# Mutating an antibody Fv against ATP synthase subunit delta

## The starting design

The starting design is an antibody Fv that sits across a loop and its flanking helices on ATP synthase subunit delta from Lactobacillales.

Target sequence: MKLSKYEVGKRYGKAIFELAVENDCLAQTHQELLELKSIFEKMPEIGLLLTDVRLDTTKKQAIVDVLTKDCSNLVKESAQVIFENSRFVEFPYIVDSFTKLYNEEFAILEGTVITAVPLSAQQKAKLEEKILAKFGLKSAELKEIVDPSIIGGVIVEANHQVIDGSLKTQLENIKAKLL

Starting design: VH: EVQLVQSGAEVKKPGASVKVSCKASGYTITDYAIYWVRQAPGQGLEWIGEIDLELDMINFNEKFKSRATLTVDTSTSTAYLELSSLRSEDTAVYYCARVGREIYWGQGTLVTVSS VL: DIQMTQSPSSLSASVGDRVTITCKASQNILFALAWFQQKPGKAPKGLIRSADTLESGVPSRFSGSGSGTDFTLTISSLQPEDFATYYCQQYFSFPYTFGQGTKVEIK

Predicted starting complex, target first:
Amino acid sequence: MKLSKYEVGKRYGKAIFELAVENDCLAQTHQELLELKSIFEKMPEIGLLLTDVRLDTTKKQAIVDVLTKDCSNLVKESAQVIFENSRFVEFPYIVDSFTKLYNEEFAILEGTVITAVPLSAQQKAKLEEKILAKFGLKSAELKEIVDPSIIGGVIVEANHQVIDGSLKTQLENIKAKLL
Amino acid sequence: EVQLVQSGAEVKKPGASVKVSCKASGYTITDYAIYWVRQAPGQGLEWIGEIDLELDMINFNEKFKSRATLTVDTSTSTAYLELSSLRSEDTAVYYCARVGREIYWGQGTLVTVSS
Amino acid sequence: DIQMTQSPSSLSASVGDRVTITCKASQNILFALAWFQQKPGKAPKGLIRSADTLESGVPSRFSGSGSGTDFTLTISSLQPEDFATYYCQQYFSFPYTFGQGTKVEIK
């Protein structure tokens, strides 16, 4: 059964992305894949060579080893699987699919914080740090709304979810609901 | 046993077209690329192009790209080279070859272009 | 296009001689080089792929070496049936190209 280049790219890109999430190395993996992609774009012959039946598997393996020499173990192992399944012709599509998932994962968190009383600048910054750490994100833009009717605690509306209650309790509920 | 059997010799006038066939047996024709190579009398080998159905690719020497067509009929296990707008310089033996760990060649087809 | 230059264009040698044919690529082709033998009136026959790997059924007196731009075909002890023209071919980059050939004649 023959898969399109797009379908191959989605399958392999997603698999590598999920491994990079599990191993907490998304940024490094993405950088390494982009560097490899640039090589295949400048010299597309390499993708064809790695699938060429006239070139010995030992010599093809040596090419893969040189290309990935300075890469992480995750990227080395991913390249090995791509090589063994003769998918290096599709390699730029694999990286593009990974990049799409990577960019979605690192979207800026936009949200609203509702409190009974105004937060100081220091309190707001500390809340942002805790929220970003909880979600594993890099930046946040949080709009503060003061609503005395909630009496106390904090309501956070972020990442298409609503967290109601004390920050400590609601952050634990956020982790359970957002994972 | 892998075999490639080509169609017989052709005599053509300048401006005509020729279609050389290459019937494959002993393997599944879609599993390997097919090269087309020609050899003018007393001259060396010249690569015309390839068709690789597994990679969904057809590649040509730019010299032939505007005049050559490569096809495969999977129902008859036959590859074809069609070369149009023939000139006397196209007089050659035309070979097909199945490309793998071993390369298998057809017996060649002499195409003579004369006025 | 990658140019493949063979040396010599022809040679004469005696049965039992060691024969060496060279092939130079105009740019790095890694190991993507094949050698072919062609006898008069016959289709080419594959000898070596991947620069140094003998194809099945090829006598062990044939050997290939090299990588990058400089490649060599060696016949360690020339036999009467080795009278032929020899071609190198690169398959690194389209269009694939052949050397101009080396004719080996028996003295």

Numbering is sequential along each chain and follows no antibody scheme. Binder residues carry the label VH or VL. All structures and binding changes described here are computed predictions, not experimental observations.

Target R54, in the loop, lies between the two variable domains, surrounded by VH Y35, VH V99, VL R49, VL Q89 and VL Y91. Further along, target L55, D56 and K59 meet CDR-L2, while CDR-L1 rests against target K59 and I63. CDR-L3 covers target E45, L48 and L49 on the preceding helix. In CDR-H2, VH M57 also touches target L48, and the backbone of VH L53 and VH E54 forms hydrogen bonds with target K2.

Each trial is compared with the baseline, meaning the best design so far.

## Trial 1: VL F31W

If VL F31W is introduced, binding is predicted to improve. The CDR-L1 phenylalanine lies against target K59, and tryptophan keeps the same partner. Its larger ring may cover the lysine's hydrocarbon stem more fully, although the contacts alone do not explain the gain. The mutation is carried forward.

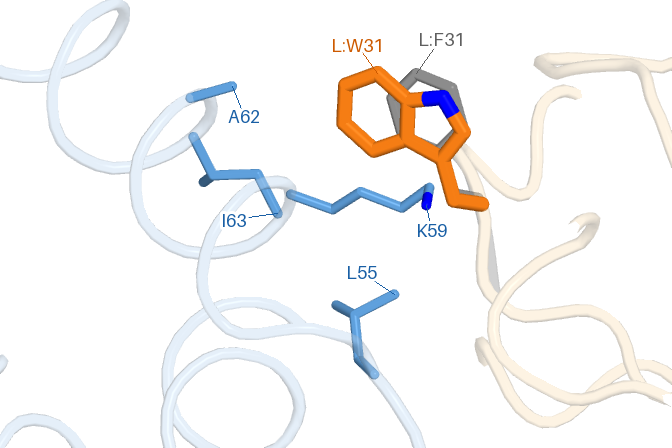
VL F31W near target L55, K59, A62 and I63, with the old side chain in gray, the new one in orange and target residues in blue. Only one of the repeated predictions is pictured each time, with dashes for its possible hydrogen bonds; a bond that most other predictions lack is treated as absent in the text.

## Trial 2: VL Y91F

For VL Y91F, the predicted effect on binding is favorable. The CDR-L3 tyrosine contacts target D52 and R54 and hydrogen-bonds to the latter's backbone. Phenylalanine gives up that bond but keeps both neighbors and adds target L49 and L55. The hydrogen bond from VL Q89 to target R54 also disappears. Nonpolar contact with the leucines appears to outweigh these polar losses, and the mutation joins the baseline.

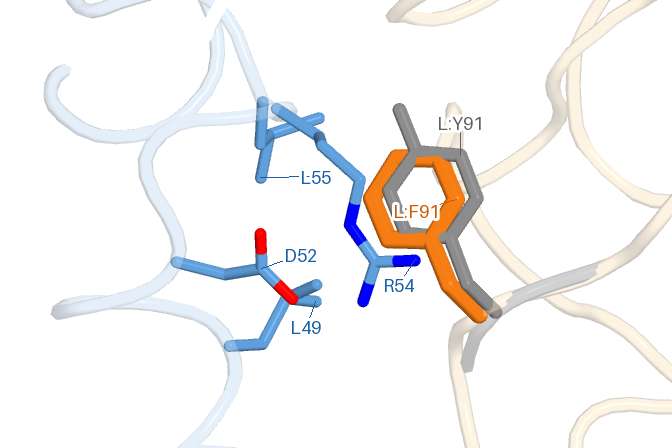
VL Y91F with target L49, D52, R54 and L55.

## Trial 3: VL S50F

Set against the baseline, the VL S50F variant is predicted to be a far weaker binder. This CDR-L2 serine nestles against target L55 and D56 and hydrogen-bonds to the aspartate's backbone, while its own backbone bonds to target K59. With phenylalanine, the Fv cannot be placed reliably, so its new contacts are unknown. A bulky ring probably does not fit so close to the target's main chain. Serine stays.

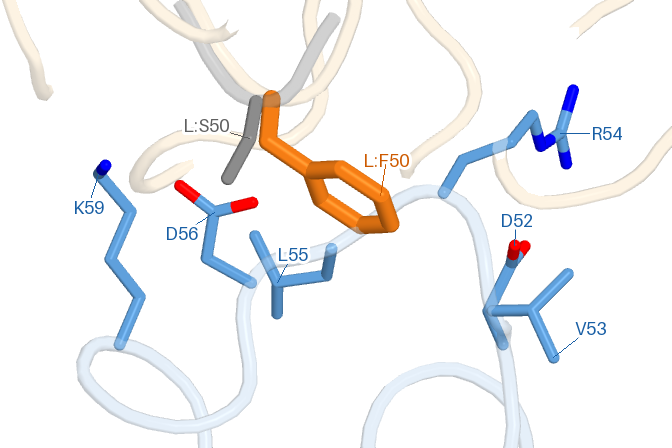
VL S50F laid onto the earlier design's pose, with target D52, V53, R54, L55, D56 and K59.

## Trial 4: VH G100E

VH G100E is predicted to leave binding about unchanged. The CDR-H3 glycine only grazes target V53 and R54, and glutamate does no more. Elsewhere, VL R49 loses its hydrogen bond to the backbone of target R54. The new carboxylate forms no salt bridge, a reminder that being near an opposite charge does not ensure pairing with it. The mutation is not kept.

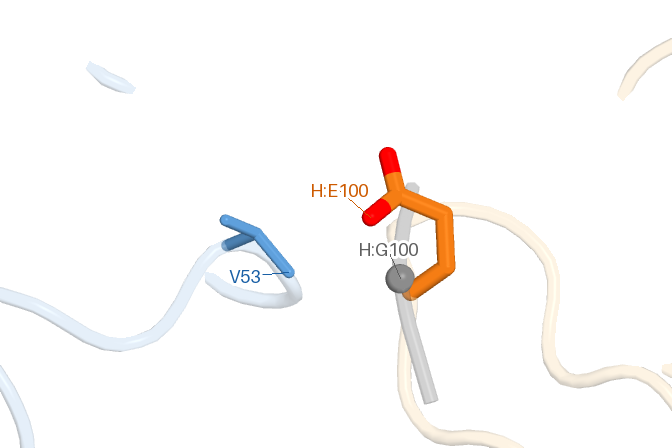
VH G100E beside target V53.

## Trial 5: VL S50Q

The VL S50Q variant is expected to bind worse. Glutamine retains serine's contacts with target L55 and D56, adds a hydrogen bond to the aspartate and lies against target K59, though the backbone bond to that lysine is gone. VH R101 gains a salt bridge with target D56, and VL W31 reaches target I63.

However, VL T53 loses its hydrogen bond to target D56, VL D52 moves away from the same residue, and VL R49 no longer rests on target R54. The longer side chain seems to rearrange a snug site at a cost that the new contacts do not repay. The baseline stands.

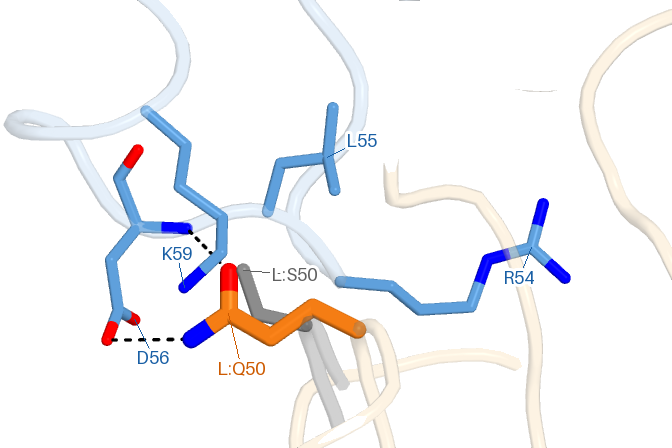
VL S50Q with target R54, L55, D56 and K59.

## Trial 6: VH L55E

If VH L55E is introduced, predicted binding stays about the same. The CDR-H2 leucine makes only glancing contact with target K2, L48, T51 and V89. Glutamate comes close to the like charge of target E90 with little apparent penalty, perhaps because water screens charges at the rim of an interface. Leucine is retained.

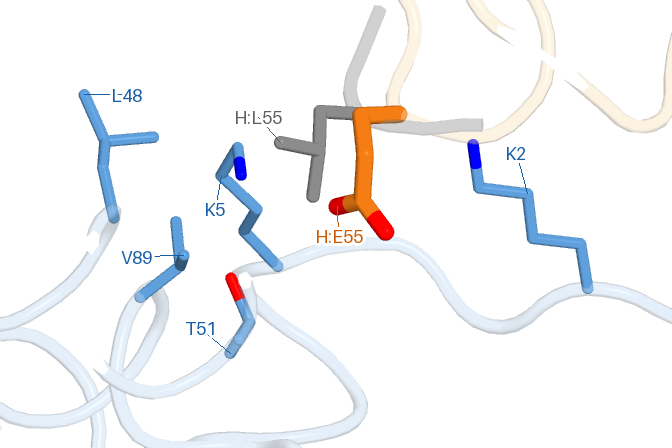
VH L55E with target K2, K5, L48, T51 and V89.

## Trial 7: VL S50K

For VL S50K, the computed verdict is strongly unfavorable. Serine's close fit against target L55 and D56 gives way to a complex too uncertain to interpret. Lysine might seem a natural partner for the aspartate, but aromatic, neutral polar and positive replacements have now all fared worse here. Size is the likely common cause, and serine again stays.

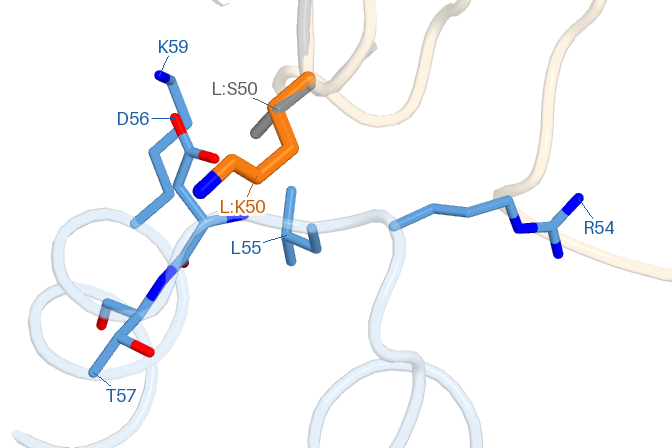
VL S50K laid onto the earlier design's pose, with target R54, L55, D56, T57 and K59.

## Trial 8: VH Y35R

Compared with the baseline, the VH Y35R variant is modeled as a much weaker binder. The CDR-H1 tyrosine hydrogen-bonds to target R54, whereas arginine puts another positive charge beside it. VL R49 also loses both its packing and its hydrogen bond with target R54. Repulsion plausibly unsettles the whole pocket, and the mutation is dropped.

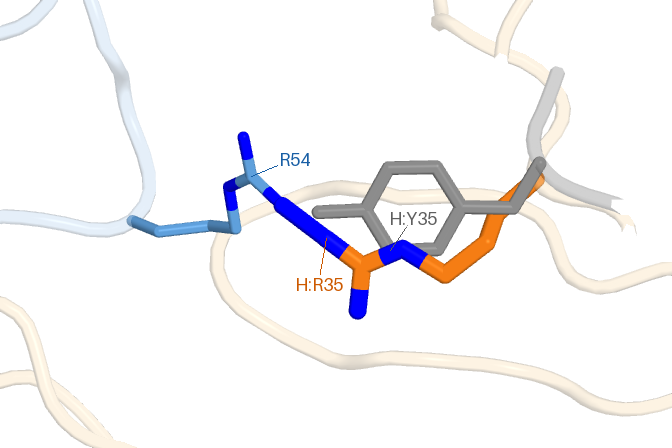
VH Y35R beside target R54.

## Trial 9: VL R49E

VL R49E is predicted to make the Fv a better binder. This framework arginine forms a salt bridge with target D56 and a hydrogen bond to the backbone of target R54, but it also lies against that positively charged residue. Glutamate trades those bonds for a salt bridge with target R54 itself.

Around it, VH I103 now contacts target R54, while VL S50 takes up a hydrogen bond to that residue's backbone and settles against target K59. Complementing the enclosed arginine appears to be worth more than pairing with the aspartate. The mutation is carried forward.

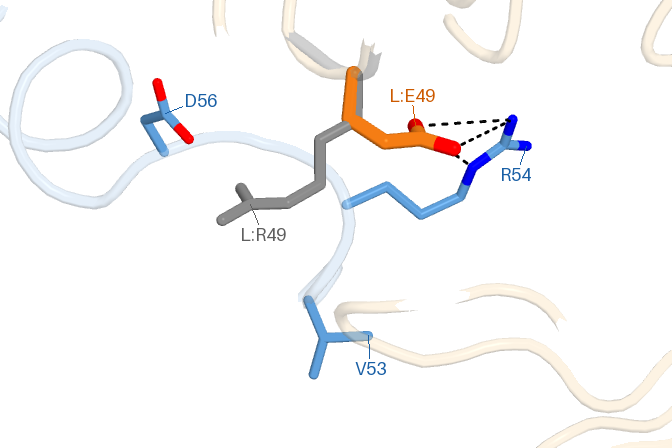
VL R49E with target V53, R54 and D56.

## Trial 10: VL F92Y

The VL F92Y variant is expected to bind about as well as the new baseline. Either ring at this CDR-L3 position lies against target E45 and L49, and the added hydroxyl gains no bond to the target. Contacts lapse between VH I103 and target R54 and between VL W31 and target A62, as does the hydrogen bond from VL S93 to target E45. Why these losses cost so little is unclear. Phenylalanine is retained.

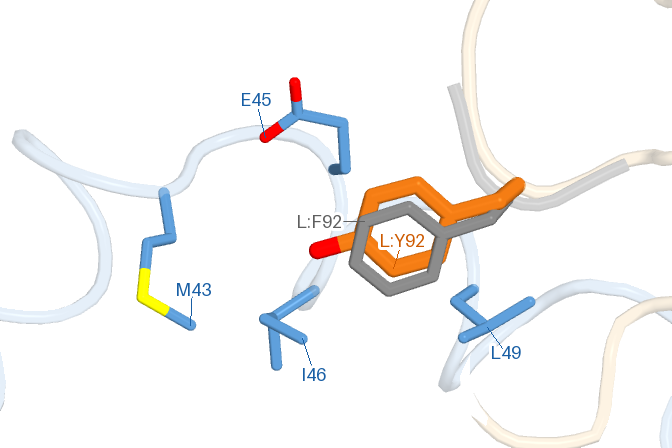
VL F92Y with target M43, E45, I46 and L49.

## Trial 11: VH Y35R

If VH Y35R is introduced with VL E49 now present, predicted binding again weakens sharply. The tyrosine only brushes target R54 in this baseline, yet the arginine variant yields no trustworthy binding arrangement. This suggests that the trouble lies more in the incoming arginine than in a lost tyrosine hydrogen bond. The baseline is unchanged.

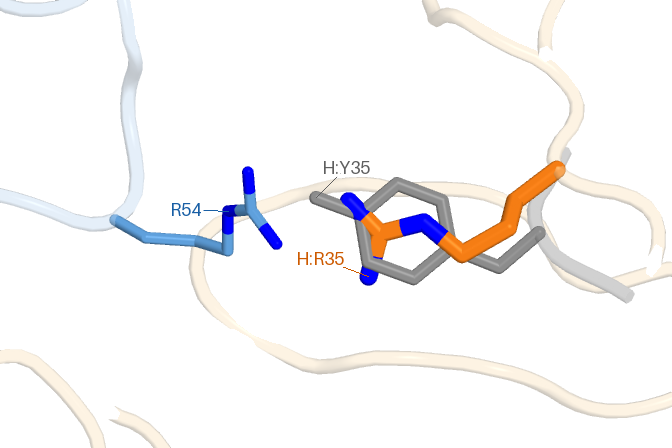
VH Y35R in the later baseline, beside target R54.

## Trial 12: VH G100H

For VH G100H, the predicted effect is unfavorable. Histidine makes firmer contact with target V53 than glycine does, but the salt bridge from VL E49 to target R54 is lost, as is the packing of VL T53 against target D56. The new contact apparently comes at the expense of more valuable ones. Since glutamate is tolerated here in an earlier baseline, size alone may not be the cause. Glycine stays.

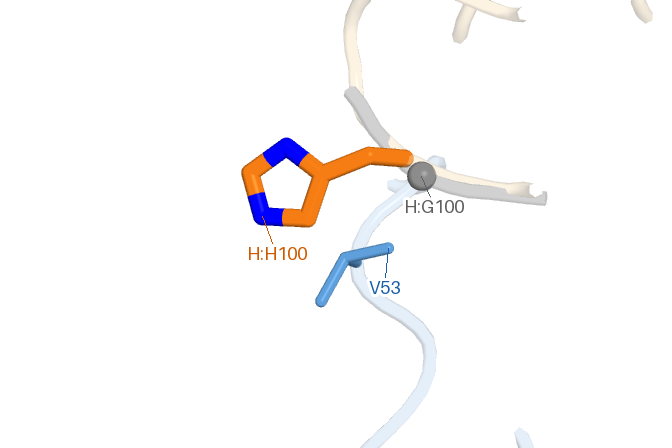
VH G100H beside target V53.

## Trial 13: VH I103D

Set against the baseline, the VH I103D variant is a weaker binder in the prediction. The CDR-H3 isoleucine rests against target R54, whereas aspartate finds no lasting partner on the target. VH Y35 gains contact with target R54, but VL E49 loses its salt bridge and VL W31 leaves target A62. Nonpolar support for the arginine seems more useful here than another acid, and the mutation is dropped.

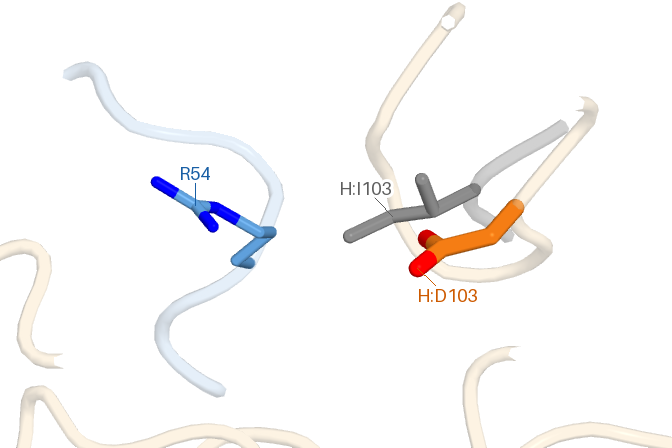
VH I103D beside target R54.

## Trial 14: VL S93P

VL S93P is predicted to leave the Fv a far poorer binder. The CDR-L3 serine touches and hydrogen-bonds to target E45, and proline keeps only the touch. VH Y35 gains contact with target R54 and VL F92 with target I46, while VL T53 loses its packing against target D56.

The same hydrogen bond lapses with little effect in trial 10, so its loss is unlikely to explain so large a drop. Proline's restricted backbone may also distort the loop. Serine is retained.

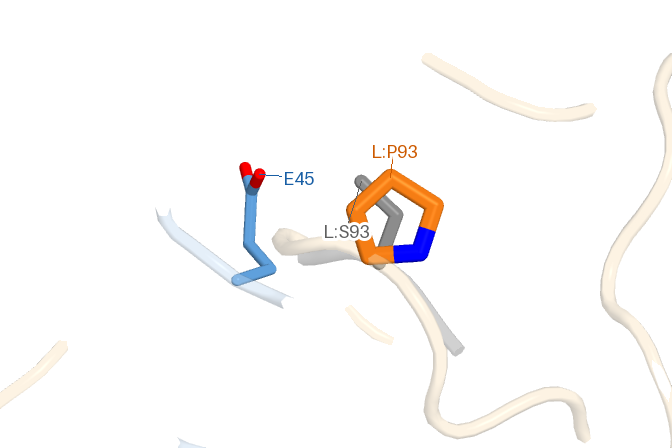
VL S93P beside target E45.

## The final design: VL F31W + VL R49E + VL Y91F

The best design carries these three mutations. It is predicted to bind far better than the starting design, and its interface is modeled with confidence.

Final design: VH: EVQLVQSGAEVKKPGASVKVSCKASGYTITDYAIYWVRQAPGQGLEWIGEIDLELDMINFNEKFKSRATLTVDTSTSTAYLELSSLRSEDTAVYYCARVGREIYWGQGTLVTVSS VL: DIQMTQSPSSLSASVGDRVTITCKASQNILWALAWFQQKPGKAPKGLIESADTLESGVPSRFSGSGSGTDFTLTISSLQPEDFATYYCQQFFSFPYTFGQGTKVEIK

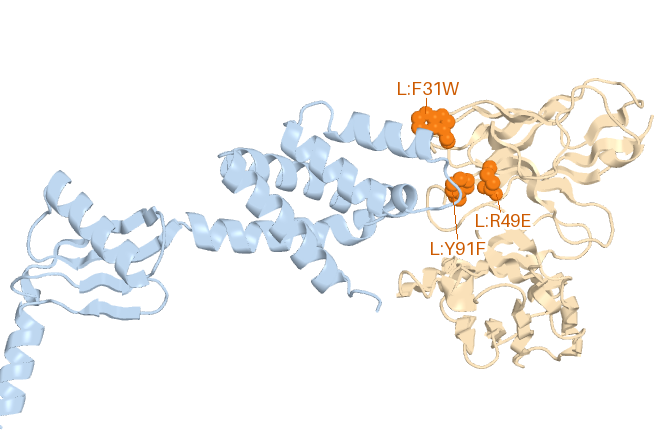
The final complex, with the target in pale blue, the binder in pale orange and the side chains changed from the start as orange spheres.

## What this target wants from a binder

The predictions favor a pocket built around target R54, with an acid at VL 49, nonpolar support from VH V99 and VH I103, and phenylalanine at VL 91 reaching the neighboring target leucines. VL Q89 adds a hydrogen bond, which is present again in the final design.

Along the target loop, they favor a small serine at VL 50, with VL T53 bonding to target D56 and VL D52 pairing with target K59. The helices are best served by tryptophan at VL 31, either phenylalanine or tyrosine at VL 92, and serine at VL 93.

The predictions argue against larger side chains at VL 50, arginine at VH 35, proline at VL 93, histidine at VH 100 and aspartate at VH 103. Glutamate at VH 55 or VH 100 brings no gain. Among the acids tried, only the one that forms a salt bridge with target R54 improves predicted binding.